A helical surface that runs from greasy to charged poses a double problem: a binder must cover exposed leucines and phenylalanines at one end while accommodating amides, carboxylates and basic side chains at the other. Such was the site on this target, a zinc-ribbon domain-containing protein from Geosporobacter.

Target sequence: MEFFNKLGQKVSEGSRVLSDTTDKLLEIADNKLAINRLEAEIDEIKMLIGELVFKNYLGKSVPPALIQEKCEELERLFQEVARIRGRLVQMKGVTYCRRCGSQVRGGDSSCQTCGYPIV

The starting design was a three-helix minibinder of 69 residues: NLSSSERQKEKNVEVLKEVFNELIELLKDKGVSEDILKEIEDMFKDPGGDVEGMKKLIKFIAKILKELQ

All structures, and every gain or loss in binding, came from computation and were never checked by experiment. Each variant was compared with the working design, the best one up to that point.

## Charge reversal at position 17

The swap p.Lys17Glu was predicted to leave binding about the same, and was not kept. Neither lysine nor glutamate at this helix 1 position made lasting contact with the target, which probably explains why the charge mattered so little.

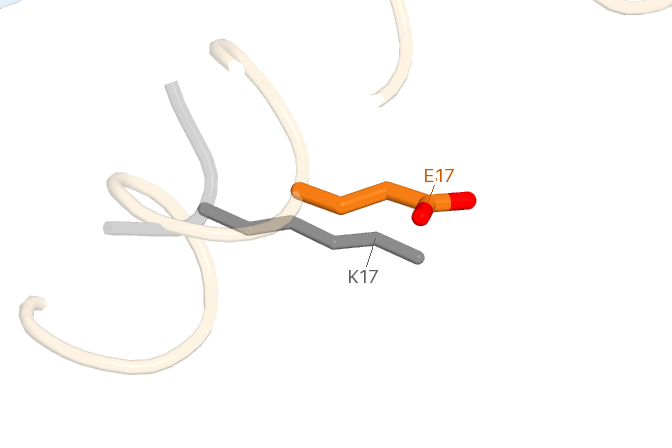
The p.Lys17Glu swap, old side chain in gray and new in orange, with no target residue (blue in other close-ups) near enough to draw. Throughout, dashed lines are the polar contacts of just the one model drawn; the text counts only contacts that most of the models share.

## Leucine at position 19

With p.Val19Leu, binding was predicted to strengthen. On helix 1, valine had rested against the target's Ala29, whereas leucine also reached Leu25 and Leu26. The extra carbon plausibly buried more of this hydrophobic patch, although the binder shifted and helix 2 gave up contacts. This variant became the working design.

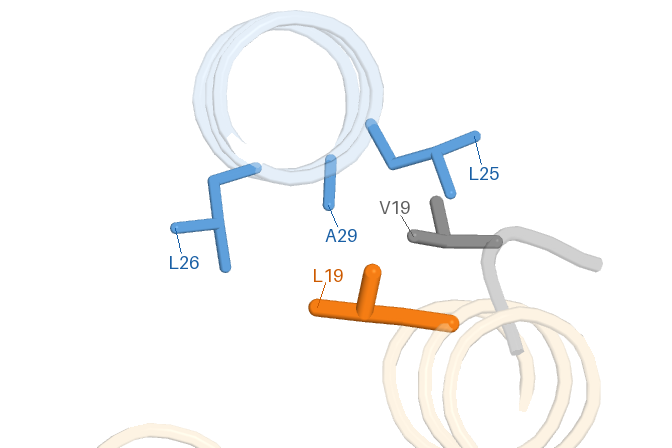
The p.Val19Leu swap beside target Leu25, Leu26 and Ala29.

## Rings at positions 12 and 36

The pair p.Asn12His/p.Ile36Tyr was predicted to weaken binding greatly. The binder's Asn12 had lain against target Leu33 and hydrogen-bonded to target Asn36, while its Ile36, on helix 2, had no stable partner. The variant could not be placed reliably, so neither swap could be singled out.

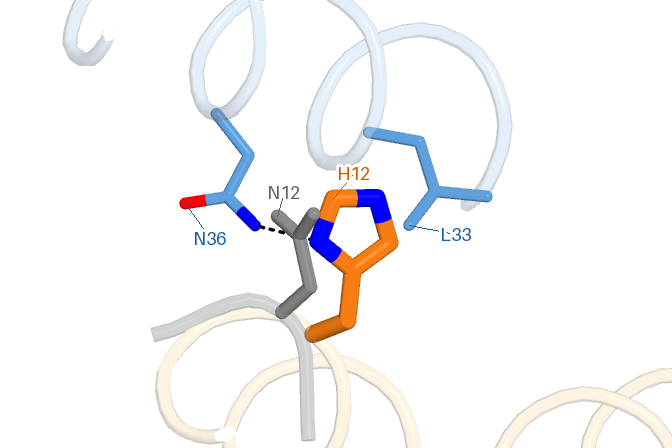
The p.Asn12His swap with target Leu33 and Asn36.

## Rings at positions 8 and 11

Predicted binding weakened sharply with p.Gln8Tyr/p.Lys11His. On helix 1, tyrosine kept glutamine's contact with target Ala40 and added Asn36 and Arg37, while histidine preserved lysine's packing and backbone hydrogen bond with target Asn36. The contacts did not explain the loss.

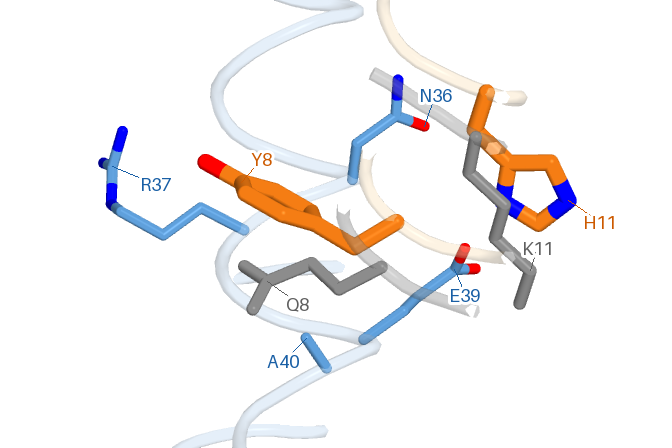
The p.Gln8Tyr/p.Lys11His swaps near target Asn36, Arg37, Glu39 and Ala40.

## Valine at position 58

On helix 3, p.Ile58Val was predicted to weaken binding. Isoleucine had only grazed the target's Leu26, and valine, a carbon smaller, made no consistent contact. That carbon may have supported either the interface or the binder's own core.

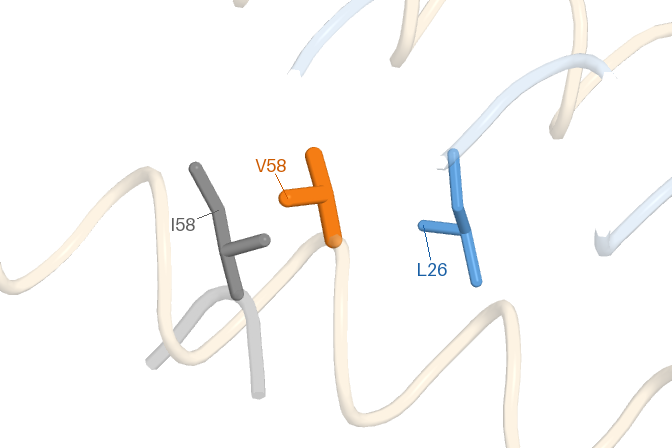
The p.Ile58Val swap near target Leu26.

## Serine at position 64

Little change in binding was predicted for p.Ile64Ser, which was set aside. In the working design this helix 3 isoleucine no longer engaged the target steadily, and serine merely brushed target Leu7, so there was apparently little to lose.

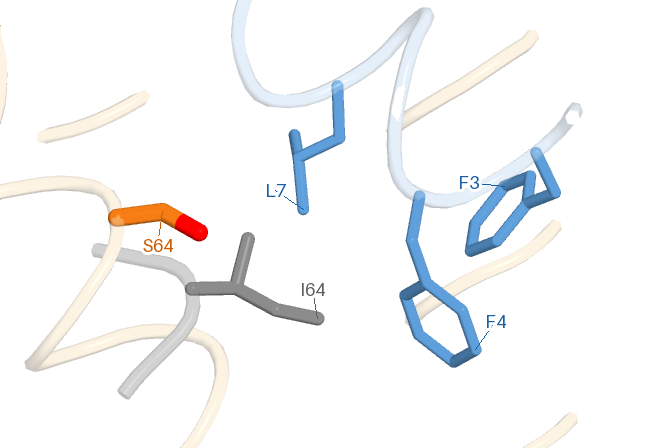
The p.Ile64Ser swap with target Phe3, Phe4 and Leu7.

## Positions 18 and 36

The variant p.Glu18Ile/p.Ile36Thr left predicted binding essentially level and was not adopted. Binder Glu18 had formed a salt bridge with target Lys32; isoleucine instead met target Pro117 and Val119, perhaps an even trade. Binder position 36 had no regular partner before or after.

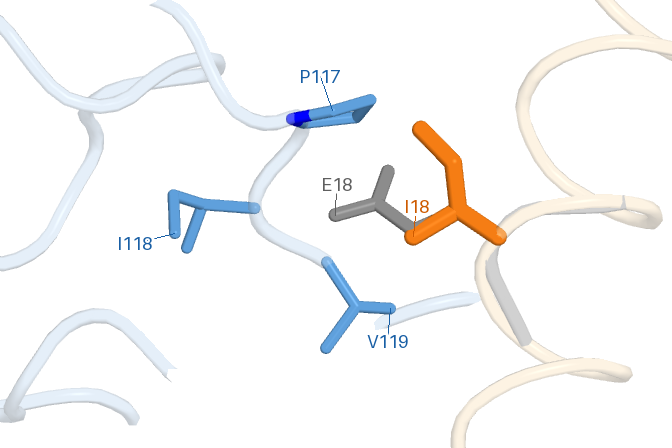
The p.Glu18Ile swap near target Pro117, Ile118 and Val119, with the old binder laid onto the new pose.

## Methionine at position 23

Binding was predicted to weaken with p.Leu23Met. This helix 1 leucine had skimmed target Thr22 and Leu25, and methionine skimmed Thr22 and Leu26. Despite gains elsewhere, the binder's Leu19 lost its contact with target Leu26, a possible source of the decline.

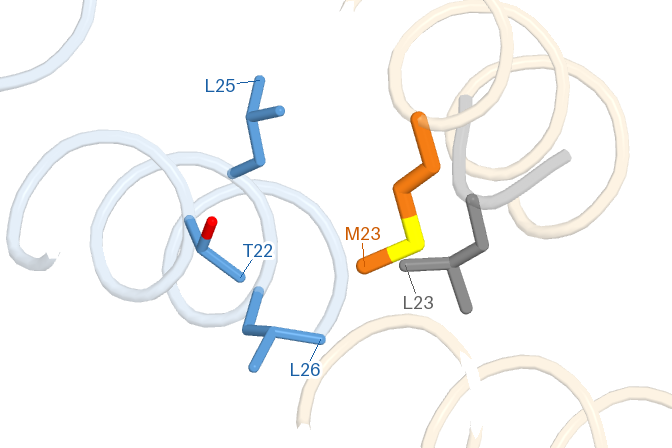
The p.Leu23Met swap beside target Thr22, Leu25 and Leu26.

## Positions 15 and 66

Together, p.Val15Thr/p.Lys66Arg were predicted to weaken binding severely. Binder Val15 had nestled among target Ala29, Lys32 and Leu33, and binder Lys66 had formed a salt bridge with target Asp23. No dependable complex emerged. Burying a hydroxyl in nonpolar surroundings may have been costly, but the swaps were not separated.

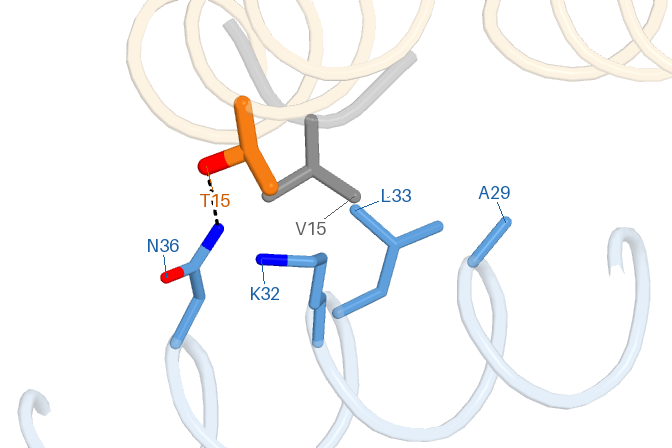
The p.Val15Thr swap among target Ala29, Lys32, Leu33 and Asn36.

## Positions 62 and 69

Much weaker binding was predicted for p.Ala62Gly/p.Gln69Asn. Alanine had packed against target Leu26, which glycine scarcely reached. The terminal glutamine had hydrogen-bonded to target Ser15 through a backbone group, whereas asparagine lay against Ser19 in a shifted complex. Either loss could have contributed, as could glycine's tendency to loosen helices.

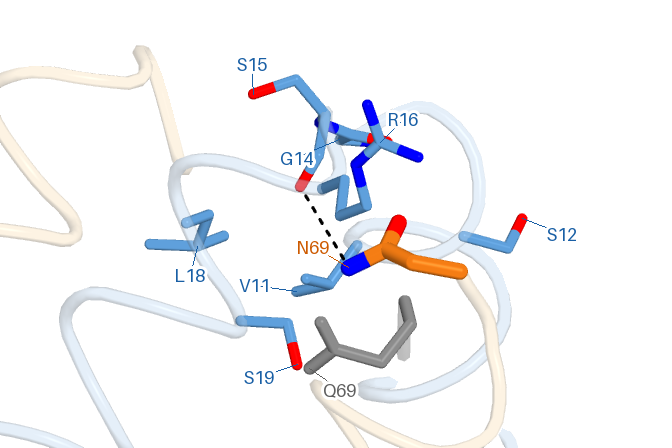
The p.Gln69Asn swap with target residues including Ser15, Leu18 and Ser19.

## Positions 4 and 12

The pair p.Ser4Pro/p.Asn12Asp was predicted to strengthen binding. Serine had hardly touched target Glu44, but proline sat against Ala40, Asp43, Glu44 and Met47. Aspartate retained asparagine's contact with target Leu33 and hydrogen bond to Asn36, and as the binder shifted, its Gln8 gained target Asn36 and Arg37.

Proline is well tolerated at the start of a helix, and aspartate may have suited the nearby basic residues, though neither was tested alone. Both joined Leu19 in the working design.

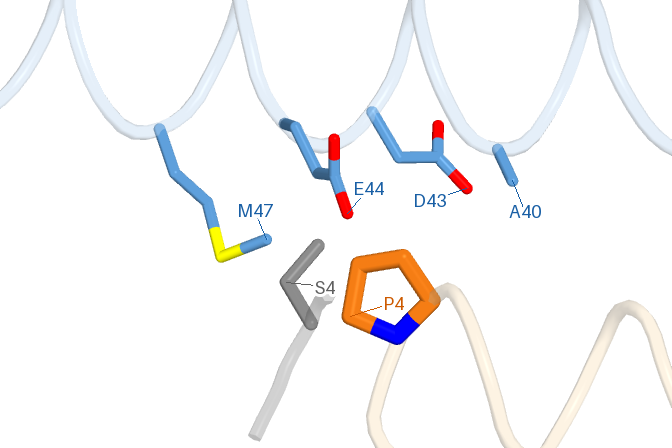
The p.Ser4Pro swap with target Ala40, Asp43, Glu44 and Met47.

## Aspartate at position 22

The swap p.Glu22Asp made no appreciable difference to predicted binding, so glutamate stayed. Both acids leaned on target Leu25 from helix 1. The binder moved, exchanging some contacts for others, apparently to little net effect.

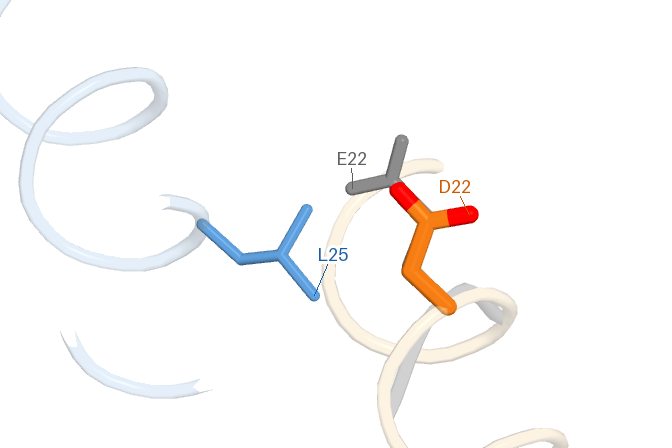
The p.Glu22Asp swap beside target Leu25, with the old binder laid onto the new pose.

## Leucine at position 66

For p.Lys66Leu, binding was predicted to weaken drastically. By now this helix 3 lysine lay against target Val11 and Leu18. Leucine might seem suited to such neighbors, yet it yielded no trustworthy placement, suggesting that lysine's reach or charge mattered.

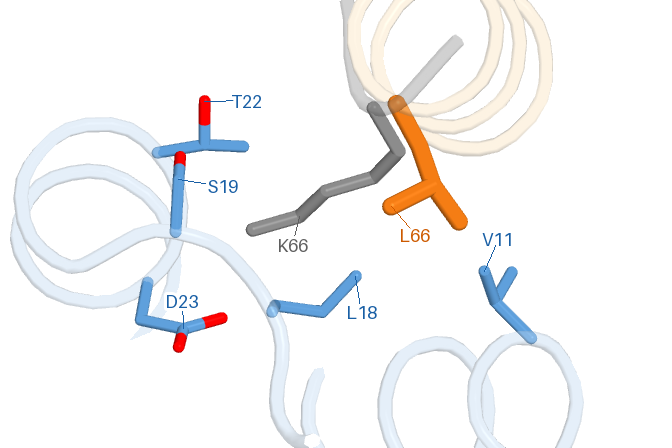
The p.Lys66Leu variant laid onto the earlier pose, near target Val11, Leu18 and Asp23.

## Lysines at positions 19 and 23

The double swap p.Leu19Lys/p.Leu23Lys was predicted to weaken binding by a wide margin. Binder Leu19 had contacted target Phe4, Leu25 and Ala29, with binder Leu23 just reaching Leu25. The variant found no convincing arrangement, probably because charges are expensive to bury on a hydrophobic surface.

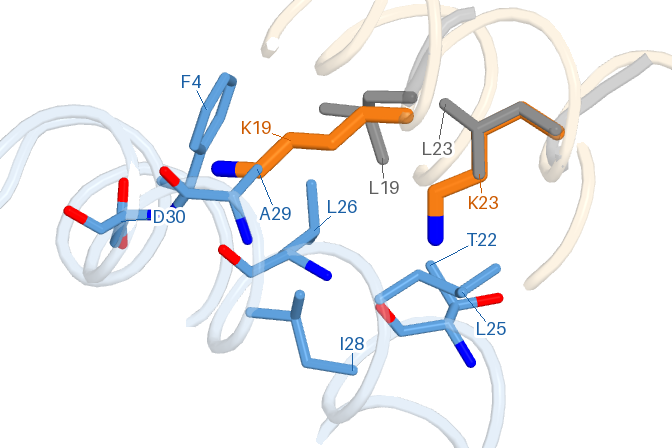
The p.Leu19Lys/p.Leu23Lys variant laid onto the earlier pose, near target Phe4, Leu25, Leu26 and Ala29.

## Glutamate at position 12

With p.Asp12Glu, predicted binding became far weaker. Aspartate had touched target Leu33 and hydrogen-bonded to Asn36; with glutamate, the complex could not be modelled with confidence. Since the charge was unchanged, the added length was the likely difficulty.

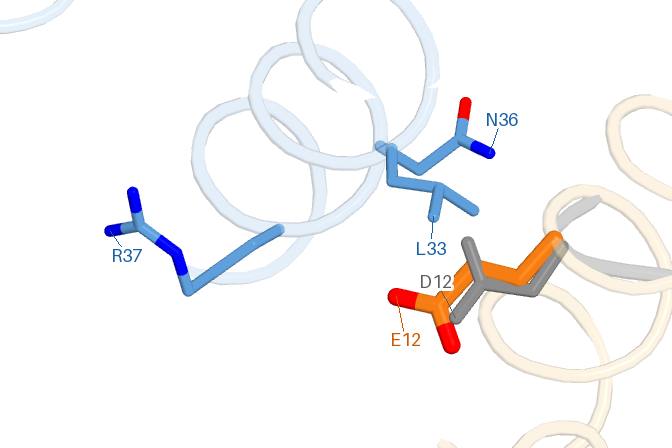
The p.Asp12Glu variant laid onto the earlier pose, near target Leu33, Asn36 and Arg37.

## Positions 4 and 15

The bulkier pair p.Pro4Trp/p.Val15Ile was predicted to weaken binding greatly. Tryptophan kept proline's target partners except Met47, and isoleucine kept all of valine's. However, the binder shifted, and its Gln8 and Lys11 stopped packing against target Asn36. Either larger side chain might have displaced helix 1.

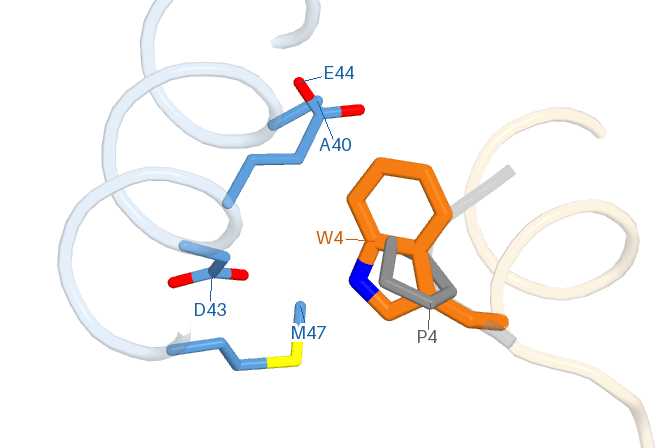
The p.Pro4Trp swap near target Ala40, Asp43 and Glu44, with the old binder laid onto the new pose.

## Serine at position 12

A steep weakening of binding was predicted for p.Asp12Ser. Serine only brushed target Leu33 and Asn36 and lacked aspartate's hydrogen bond. Taken with glutamate, this suggested that the position needed the particular reach shared by aspartate and asparagine.

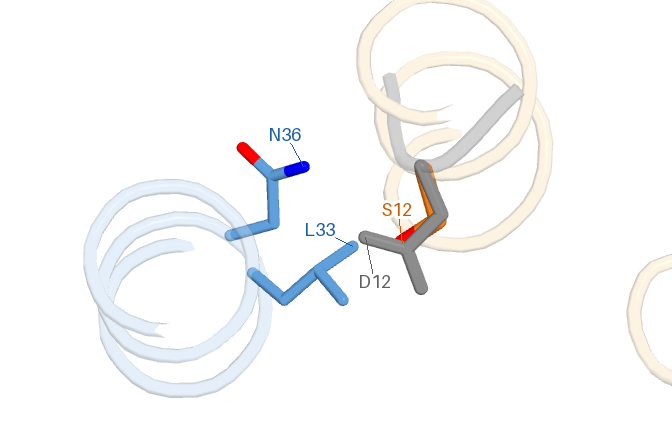
The p.Asp12Ser swap with target Leu33 and Asn36.

## Methionine at position 19

The swap p.Leu19Met was predicted to weaken binding sharply. Methionine kept target Leu25 and Ala29 but exchanged Phe4 for Leu26. The binder moved, and its Pro4 lost target Ala40, Asp43 and Glu44. Leucine's shape, longer than valine yet branched unlike methionine, may have helped seat the whole helix.

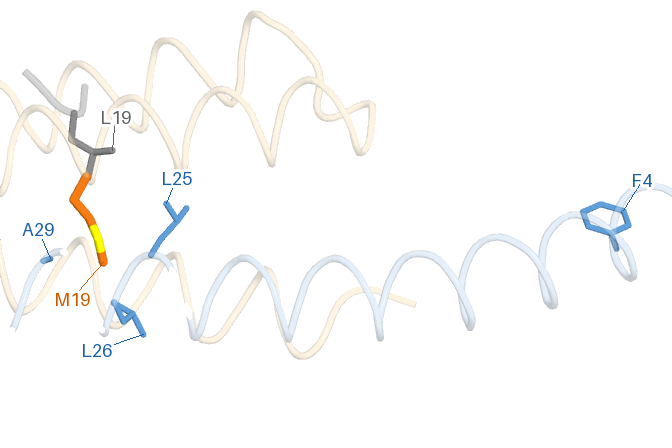
The p.Leu19Met swap among target Phe4, Leu25, Leu26 and Ala29.

## What the predictions favored

The best design overall carried p.Ser4Pro/p.Asn12Asp/p.Val19Leu: NLSPSERQKEKDVEVLKELFNELIELLKDKGVSEDILKEIEDMFKDPGGDVEGMKKLIKFIAKILKELQ

It was predicted to bind far more strongly than the starting design, through a confidently modelled interface.

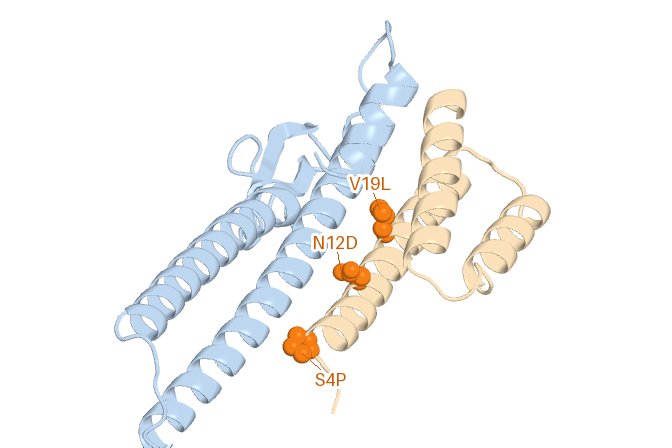
The final complex, with the target in pale blue, the binder in pale orange and the p.Ser4Pro/p.Asn12Asp/p.Val19Leu side chains as orange spheres.

The predictions favored a binder whose first helix followed the target's changing chemistry. At the hydrophobic end, that meant leucine at position 19, against target Phe4, Leu25 and Ala29, with valine at 15 beside target Leu33. In the middle, position 12 called for a side chain of aspartate's length that could hydrogen-bond to target Asn36. At the acidic end, compact Pro4, favored together with Asp12, reached target Met47.

Along the way, the binder's Arg7, Lys11 and Glu18 formed salt bridges with target Asp43, Glu39 and Lys32, though the last appeared replaceable. From helix 3, Ile58 covered target Phe4, and Lys66 covered target Val11 and Leu18.

Binder positions 17, 22 and 64 tolerated the swaps tried. The predictions argued against lengthening or shortening residue 12, trimming Ile58, replacing Lys66 with leucine, and putting methionine or paired lysines at 19 and 23. They also disfavored the bulky pairs tried along helix 1, suggesting that this target rewards a close fit more than added size.